The target is a PepSY domain-containing protein from Rhodospirillales.

Target sequence: MHRRLLLAGLMLALPARAQPLLPLPEAVRRVEARYLGRMIEAEVVPGRYHEMTPVVYELRWLTPRGDVLRIRVSAVDGALLDVNGQGMLEARRP

Starting minibinder sequence: MVLEEAIEFLEKLISSKEDTIPISELLGLLWFLFQIMTEYPKYRFIIEEKFKELFKLIKKAVEKGEKEVKVSKKLLEEVKNNVEKVLEKVESQ

Every structure and every verdict on binding below comes from computation, and none was measured in an experiment.

The first mutant carried K67E, a charge reversal in a binder loop where Lys67 had no stable contact with the target. The edit was predicted to be neutral. Glu67 found no partner either, which probably explains why the sign of the charge mattered so little. The starting design remained the incumbent, the best design so far.

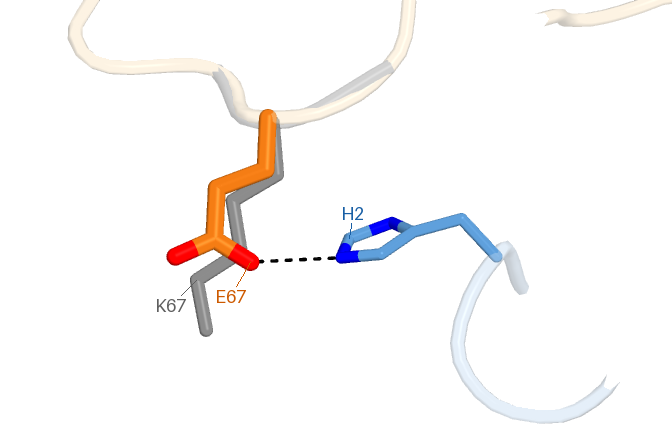
K67E near target His2, with the old binder laid onto the new pose; in the close-ups the old side chain is gray, the new one orange and the target's residues blue. These views use one predicted model apiece and draw its polar contacts as dashes; the text counts only contacts that most of the models share.

L27R changed a leucine in the binder's second helix that lay against target Gln19, Leu21, Val55 and Val76. Predicted affinity decreased sharply, and the mutant could not be placed reliably on the target. Leu27 had occupied a mostly nonpolar patch, where arginine would probably have to shed water from its charged tip with no acidic partner to compensate.

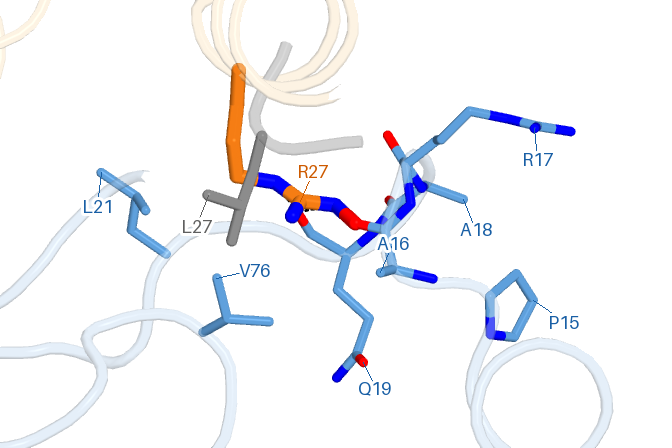
L27R with target Pro15, Ala16, Arg17, Ala18, Gln19, Leu21 and Val76.

L30F/F32W enlarged two side chains in the same helix. Binder Leu30 only grazed target Pro54 and Val55, while binder Phe32 rested on target Pro15 and Ala16. The calculation strongly disfavored the pair and gave no dependable binding pose. Either larger ring may have crowded the interface or the binder's own helices, but their effects could not be separated.

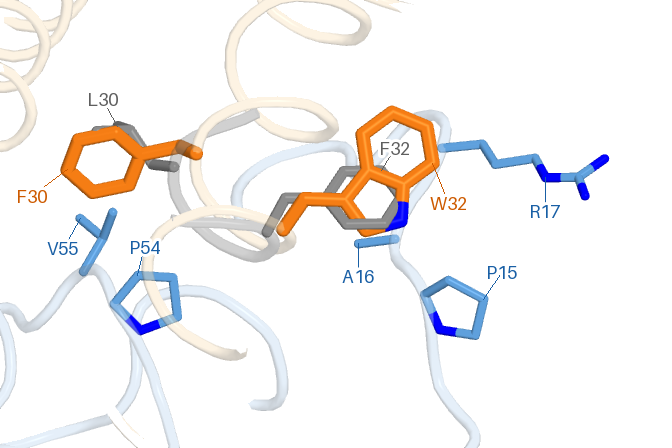
L30F/F32W with target Pro15, Ala16, Arg17, Pro54 and Val55.

E8N/L30W combined an edit at binder Glu8, which had no lasting target contact, with a tryptophan in place of Leu30 and its light touch on target Pro54 and Val55. This mutant was predicted to be strongly deleterious, and its position on the target was uncertain. Both mutants with an aromatic ring at position 30 had now fared badly, hinting that a light contact need not mean spare room. Each carried a second edit, however, and asparagine could have weakened the first helix.

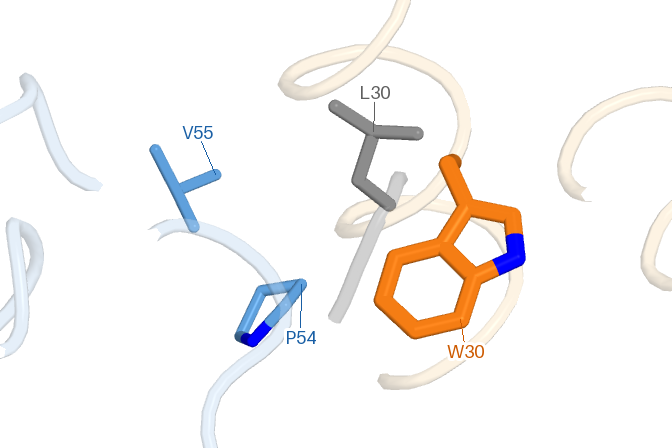
L30W with target Pro54 and Val55.

In the binder's third helix, F51I replaced a phenylalanine that leaned on target Pro54. A large decrease in predicted affinity followed, with no trustworthy model of the complex. Aromatic faces pair well with proline rings, and the shorter, beta-branched isoleucine probably could not supply the same reach or flat surface.

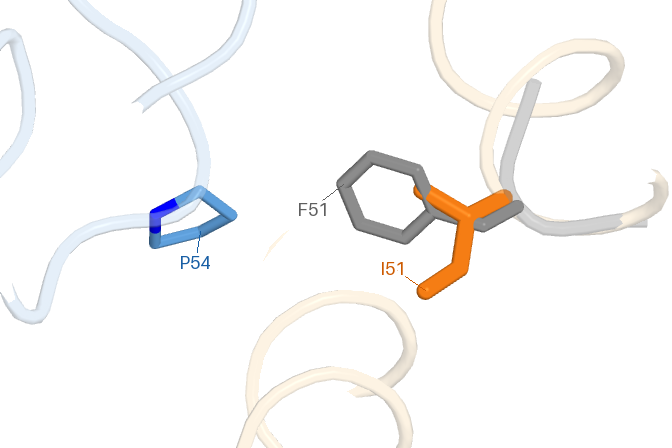
F51I with target Pro54.

Farther along that helix, V62M altered a valine that touched target Leu21 and Val44. The calculation favored this mutant, and it became the incumbent. Met62 kept both contacts and also reached target Val55 and Tyr57, suggesting that its long, flexible side chain filled nonpolar space that valine had left open. Elsewhere, binder Phe34 gained a contact with target Gly47 and binder Arg44 formed a hydrogen bond to target Tyr49, while binder Trp31 lost touch with target Thr53.

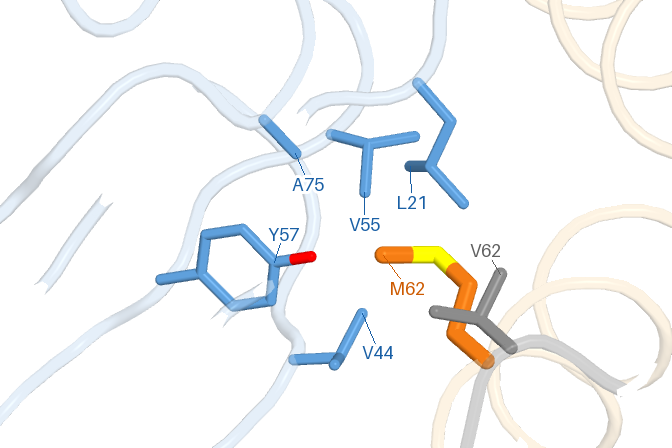
V62M with target Leu21, Val44, Val55, Tyr57 and Ala75.

F9Y/F32H made two of the binder's rings more polar. In the incumbent, Phe9 and Phe32 both lay against target Arg17. Predicted affinity decreased, and neither edit was kept. Tyr9 still met the arginine, whereas His32 had no stable target contact. That loss may account for the result, since histidine offers less nonpolar surface than phenylalanine, although neither edit was tried alone.

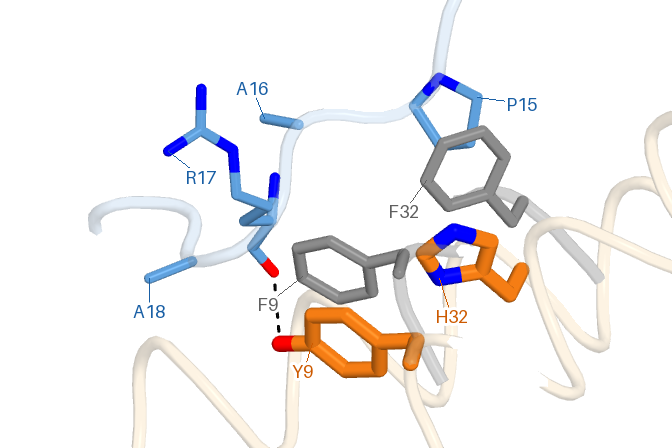
F9Y/F32H with target Pro15, Ala16, Arg17 and Ala18.

F34H/K67E paired the earlier charge reversal at binder Lys67, still without a target partner, with an edit in the second helix. There, binder Phe34 sat against target Gly47, Arg48, Tyr49, Met52, Thr53 and Pro54. The combination was predicted to be beneficial, and both edits passed into the new incumbent.

His34 stayed in contact with target Tyr49, Met52, Thr53 and Pro54, and it formed hydrogen bonds to the backbone of Gly47, Arg48 and Thr53. The hydrogen bond from binder Arg44 to target Tyr49 disappeared. Because Glu67 again touched nothing and K67E alone had been neutral in the calculation, the gain most likely came from F34H. Histidine keeps a flat ring while adding nitrogens that can pair with backbone groups, something phenylalanine cannot do.

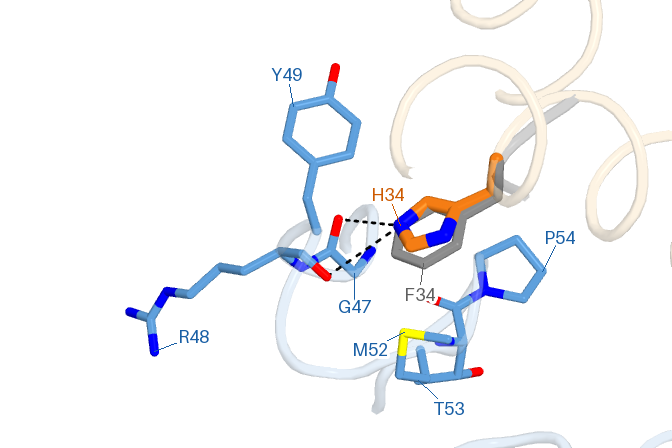
F34H with target Gly47, Arg48, Tyr49, Met52, Thr53 and Pro54, with the old binder laid onto the new pose.

F55A cut back a ring in the binder's third helix that covered target Val44, Val45, Pro46 and Val55. The edit was strongly disfavored by the calculation, which no longer settled on a convincing pose. Alanine's methyl group could replace little of that broad nonpolar contact and probably left a gap against the target's strands.

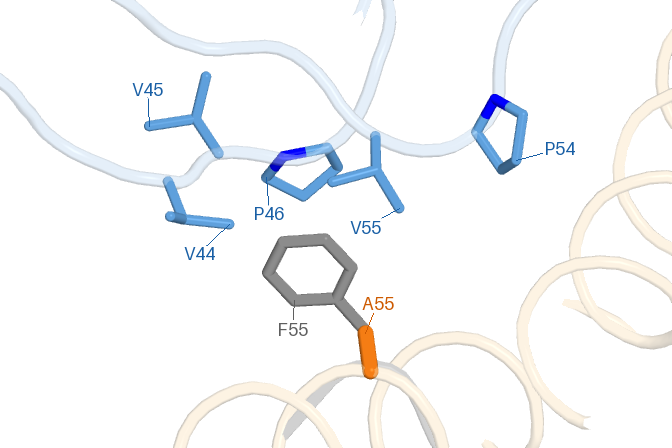
F55A with target Val44, Val45, Pro46, Pro54 and Val55, with the mutant laid onto the incumbent's pose.

S24V/H34N changed two hydrogen-bonding residues of the binder. Ser24 touched target Gln19 and shared a backbone-to-backbone hydrogen bond with it, and His34 bonded to the target backbone at Gly47, Arg48 and Thr53. Predicted affinity fell steeply, and no reliable pose emerged. Valine keeps the same backbone atoms, but its branched side chain might hinder their close approach. Asparagine can form hydrogen bonds but lacks histidine's ring. Either edit, or both, could have been responsible.

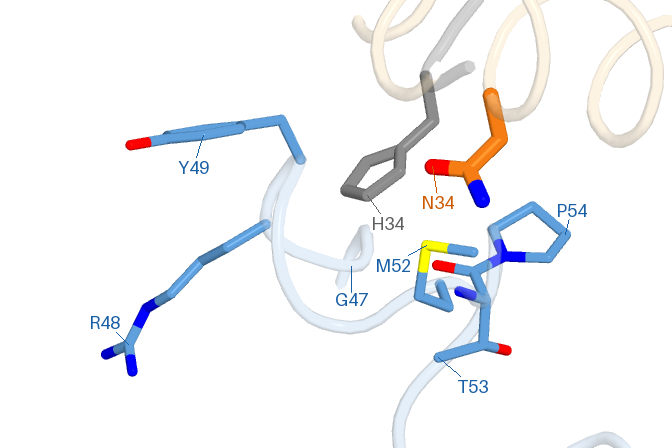
H34N with target Gly47, Arg48, Tyr49, Met52, Thr53 and Pro54.

R44Q/K59Q removed two positive charges from the binder's third helix. Binder Arg44 lay against target Tyr49, while binder Lys59 formed a salt bridge with target Glu43, touched target Val44 and hydrogen-bonded to its backbone. The mutant was predicted to be highly deleterious, leaving the arrangement of the complex in doubt. Glutamine cannot form a salt bridge, nor can it offer a cation to a tyrosine ring. Both losses were plausible causes, and this mutant did not distinguish them.

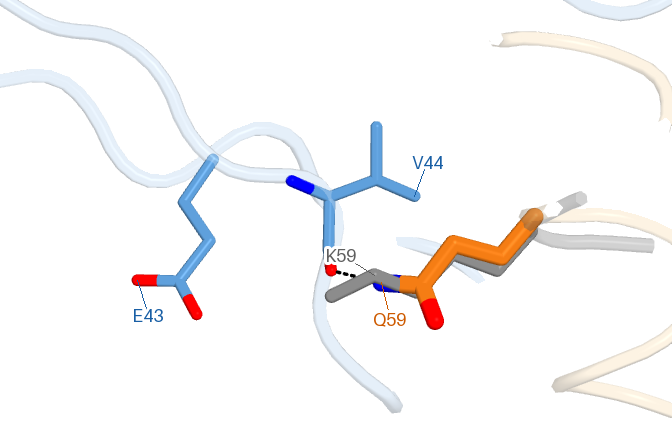
K59Q with target Glu43 and Val44.

W31M exchanged a bulky side chain in the binder's second helix for a slimmer one. In the incumbent, Trp31 contacted target Arg17 and Pro54. Predicted affinity increased, and the mutant took over as the incumbent. Met31 retained the contact with Pro54, gave up Arg17 and picked up target Gln19 and Val76. A flexible chain may have followed this surface more closely than the rigid indole did, a reminder that the larger hydrophobic residue is not always the better fit.

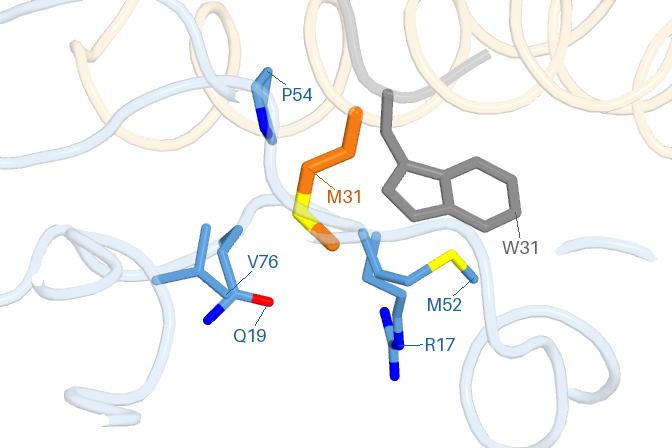
W31M with target Arg17, Gln19, Met52, Pro54 and Val76.

F51L put leucine in place of the binder phenylalanine that still rested on target Pro54. The calculation disfavored it. Leu51 made no persistent contact with the target, and binder His34 lost its hydrogen bond to the backbone of target Gly47. Together with F51I, this suggested that hydrophobicity alone was not enough here. The ring seemed to be needed to reach the proline, and it may also have steadied the nearby histidine site.

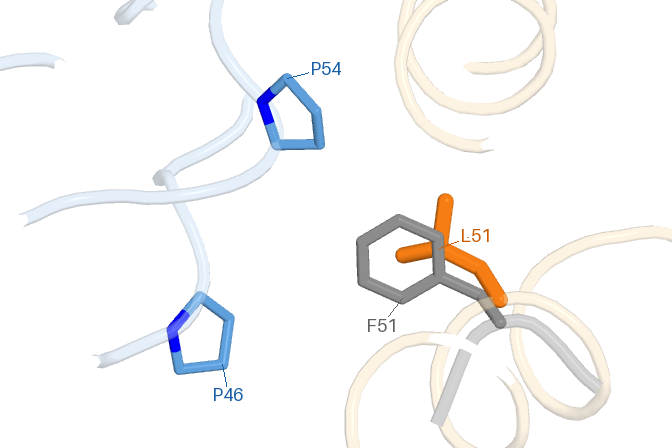
F51L with target Pro46 and Pro54.

H34I placed an aliphatic side chain where binder His34 had bonded to the backbone of target Gly47, Arg48 and Thr53 and touched Tyr49, Met52, Thr53 and Pro54. The predicted effect was strongly deleterious. Ile34 kept only the contacts with Met52 and Pro54, and the hydrogen bonds were gone. Other contacts shifted too: binder Leu27 lost target Val76, binder Met31 traded target Gln19 and Val76 for Met52, and binder Ile23 gained target Leu21. Since phenylalanine had been tolerated without those hydrogen bonds, the missing flat ring probably added to the damage.

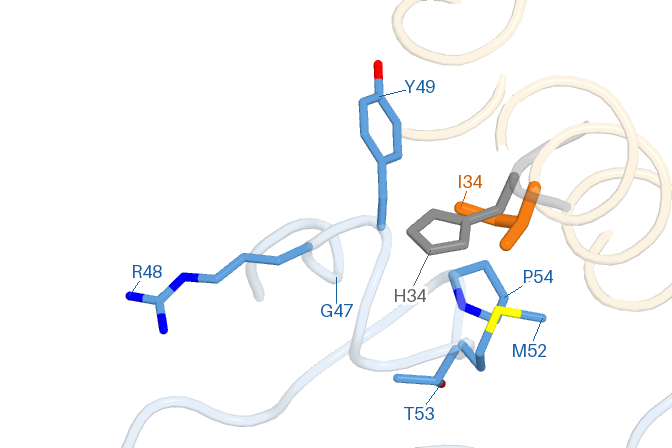
H34I with target Gly47, Arg48, Tyr49, Met52, Thr53 and Pro54.

F55H substituted a smaller, polar ring for binder Phe55, which lay over target Val44, Val45, Pro46 and Val55. Predicted affinity decreased greatly, and the mutant had no well-defined place on the target. The same substitution had apparently helped at position 34, where backbone partners were within reach. Here the nonpolar surroundings probably left histidine's nitrogens unsatisfied. As with F55A, the site appeared to need a large nonpolar surface.

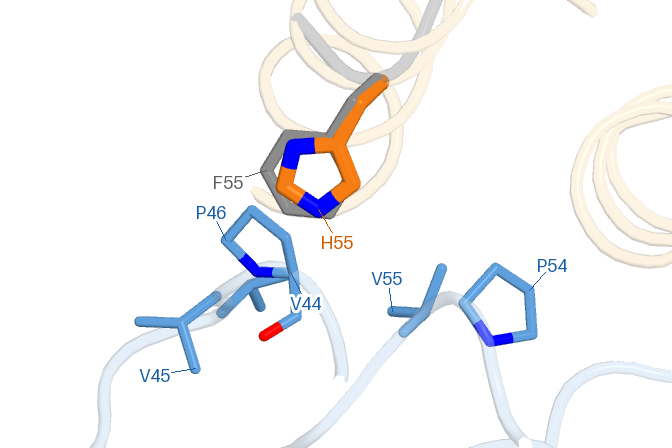
F55H with target Val44, Val45, Pro46, Pro54 and Val55, with the mutant laid onto the incumbent's pose.

K12Y/H34V changed binder Lys12, which had no regular target contact, along with His34 and its hydrogen bonds to the target backbone. The pair was heavily disfavored by the calculation and yielded no credible pose. Valine, like isoleucine, has neither a ring nor polar side-chain atoms, so H34V was the likelier cause, though a contribution from K12Y could not be excluded.

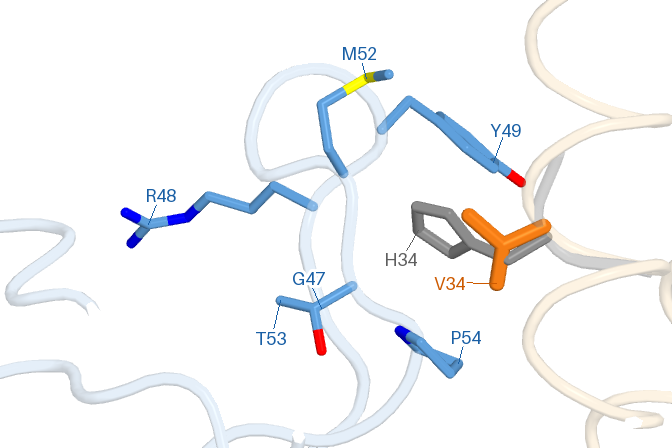
H34V with target Gly47, Arg48, Tyr49, Met52, Thr53 and Pro54, with the mutant laid onto the incumbent's pose.

The best design overall carried W31M/F34H/V62M/K67E. Its predicted affinity was far higher than that of the starting design, and its interface was modelled with confidence.

Final minibinder sequence: MVLEEAIEFLEKLISSKEDTIPISELLGLLMFLHQIMTEYPKYRFIIEEKFKELFKLIKKAMEKGEEEVKVSKKLLEEVKNNVEKVLEKVESQ

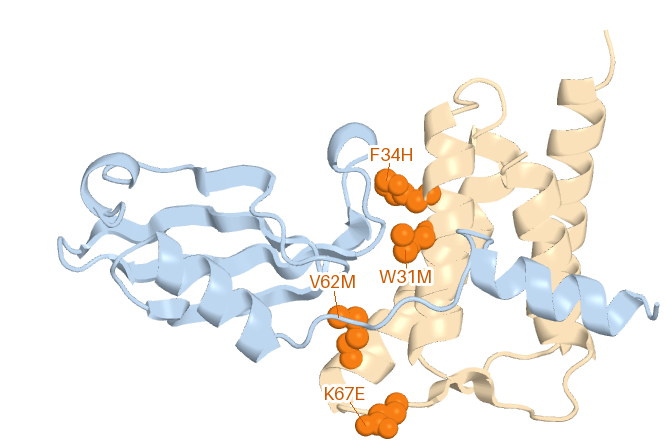
The whole final complex, with the target in pale blue, the binder in pale orange and the side chains that differ from the start as orange spheres.

Against this target, the predictions favored a nonpolar contact surface on the binder's second and third helices, with polar groups placed where they had partners. Binder Leu27 suited the patch around target Leu21, Val55 and Val76. Phenylalanine was preferred at binder position 51, against target Pro54, and at 55, over the target's strands. Flexible methionines did better than tryptophan at binder position 31 and valine at 62. At binder position 34 the preference was for histidine, a flat ring able to bond to the backbone of target Gly47, Arg48 and Thr53.

The predictions also supported keeping binder Ser24 beside target Gln19, Arg44 against target Tyr49, Lys59 paired with target Glu43, and Phe9 and Phe32 unchanged, although these were tested only in double mutants. Either charge was tolerated at binder position 67. The changes to avoid, by the same calculations, were arginine at binder position 27, aliphatic replacements at 34 or 51, a small or polar side chain at 55 and, less certainly, a bulky ring at 30.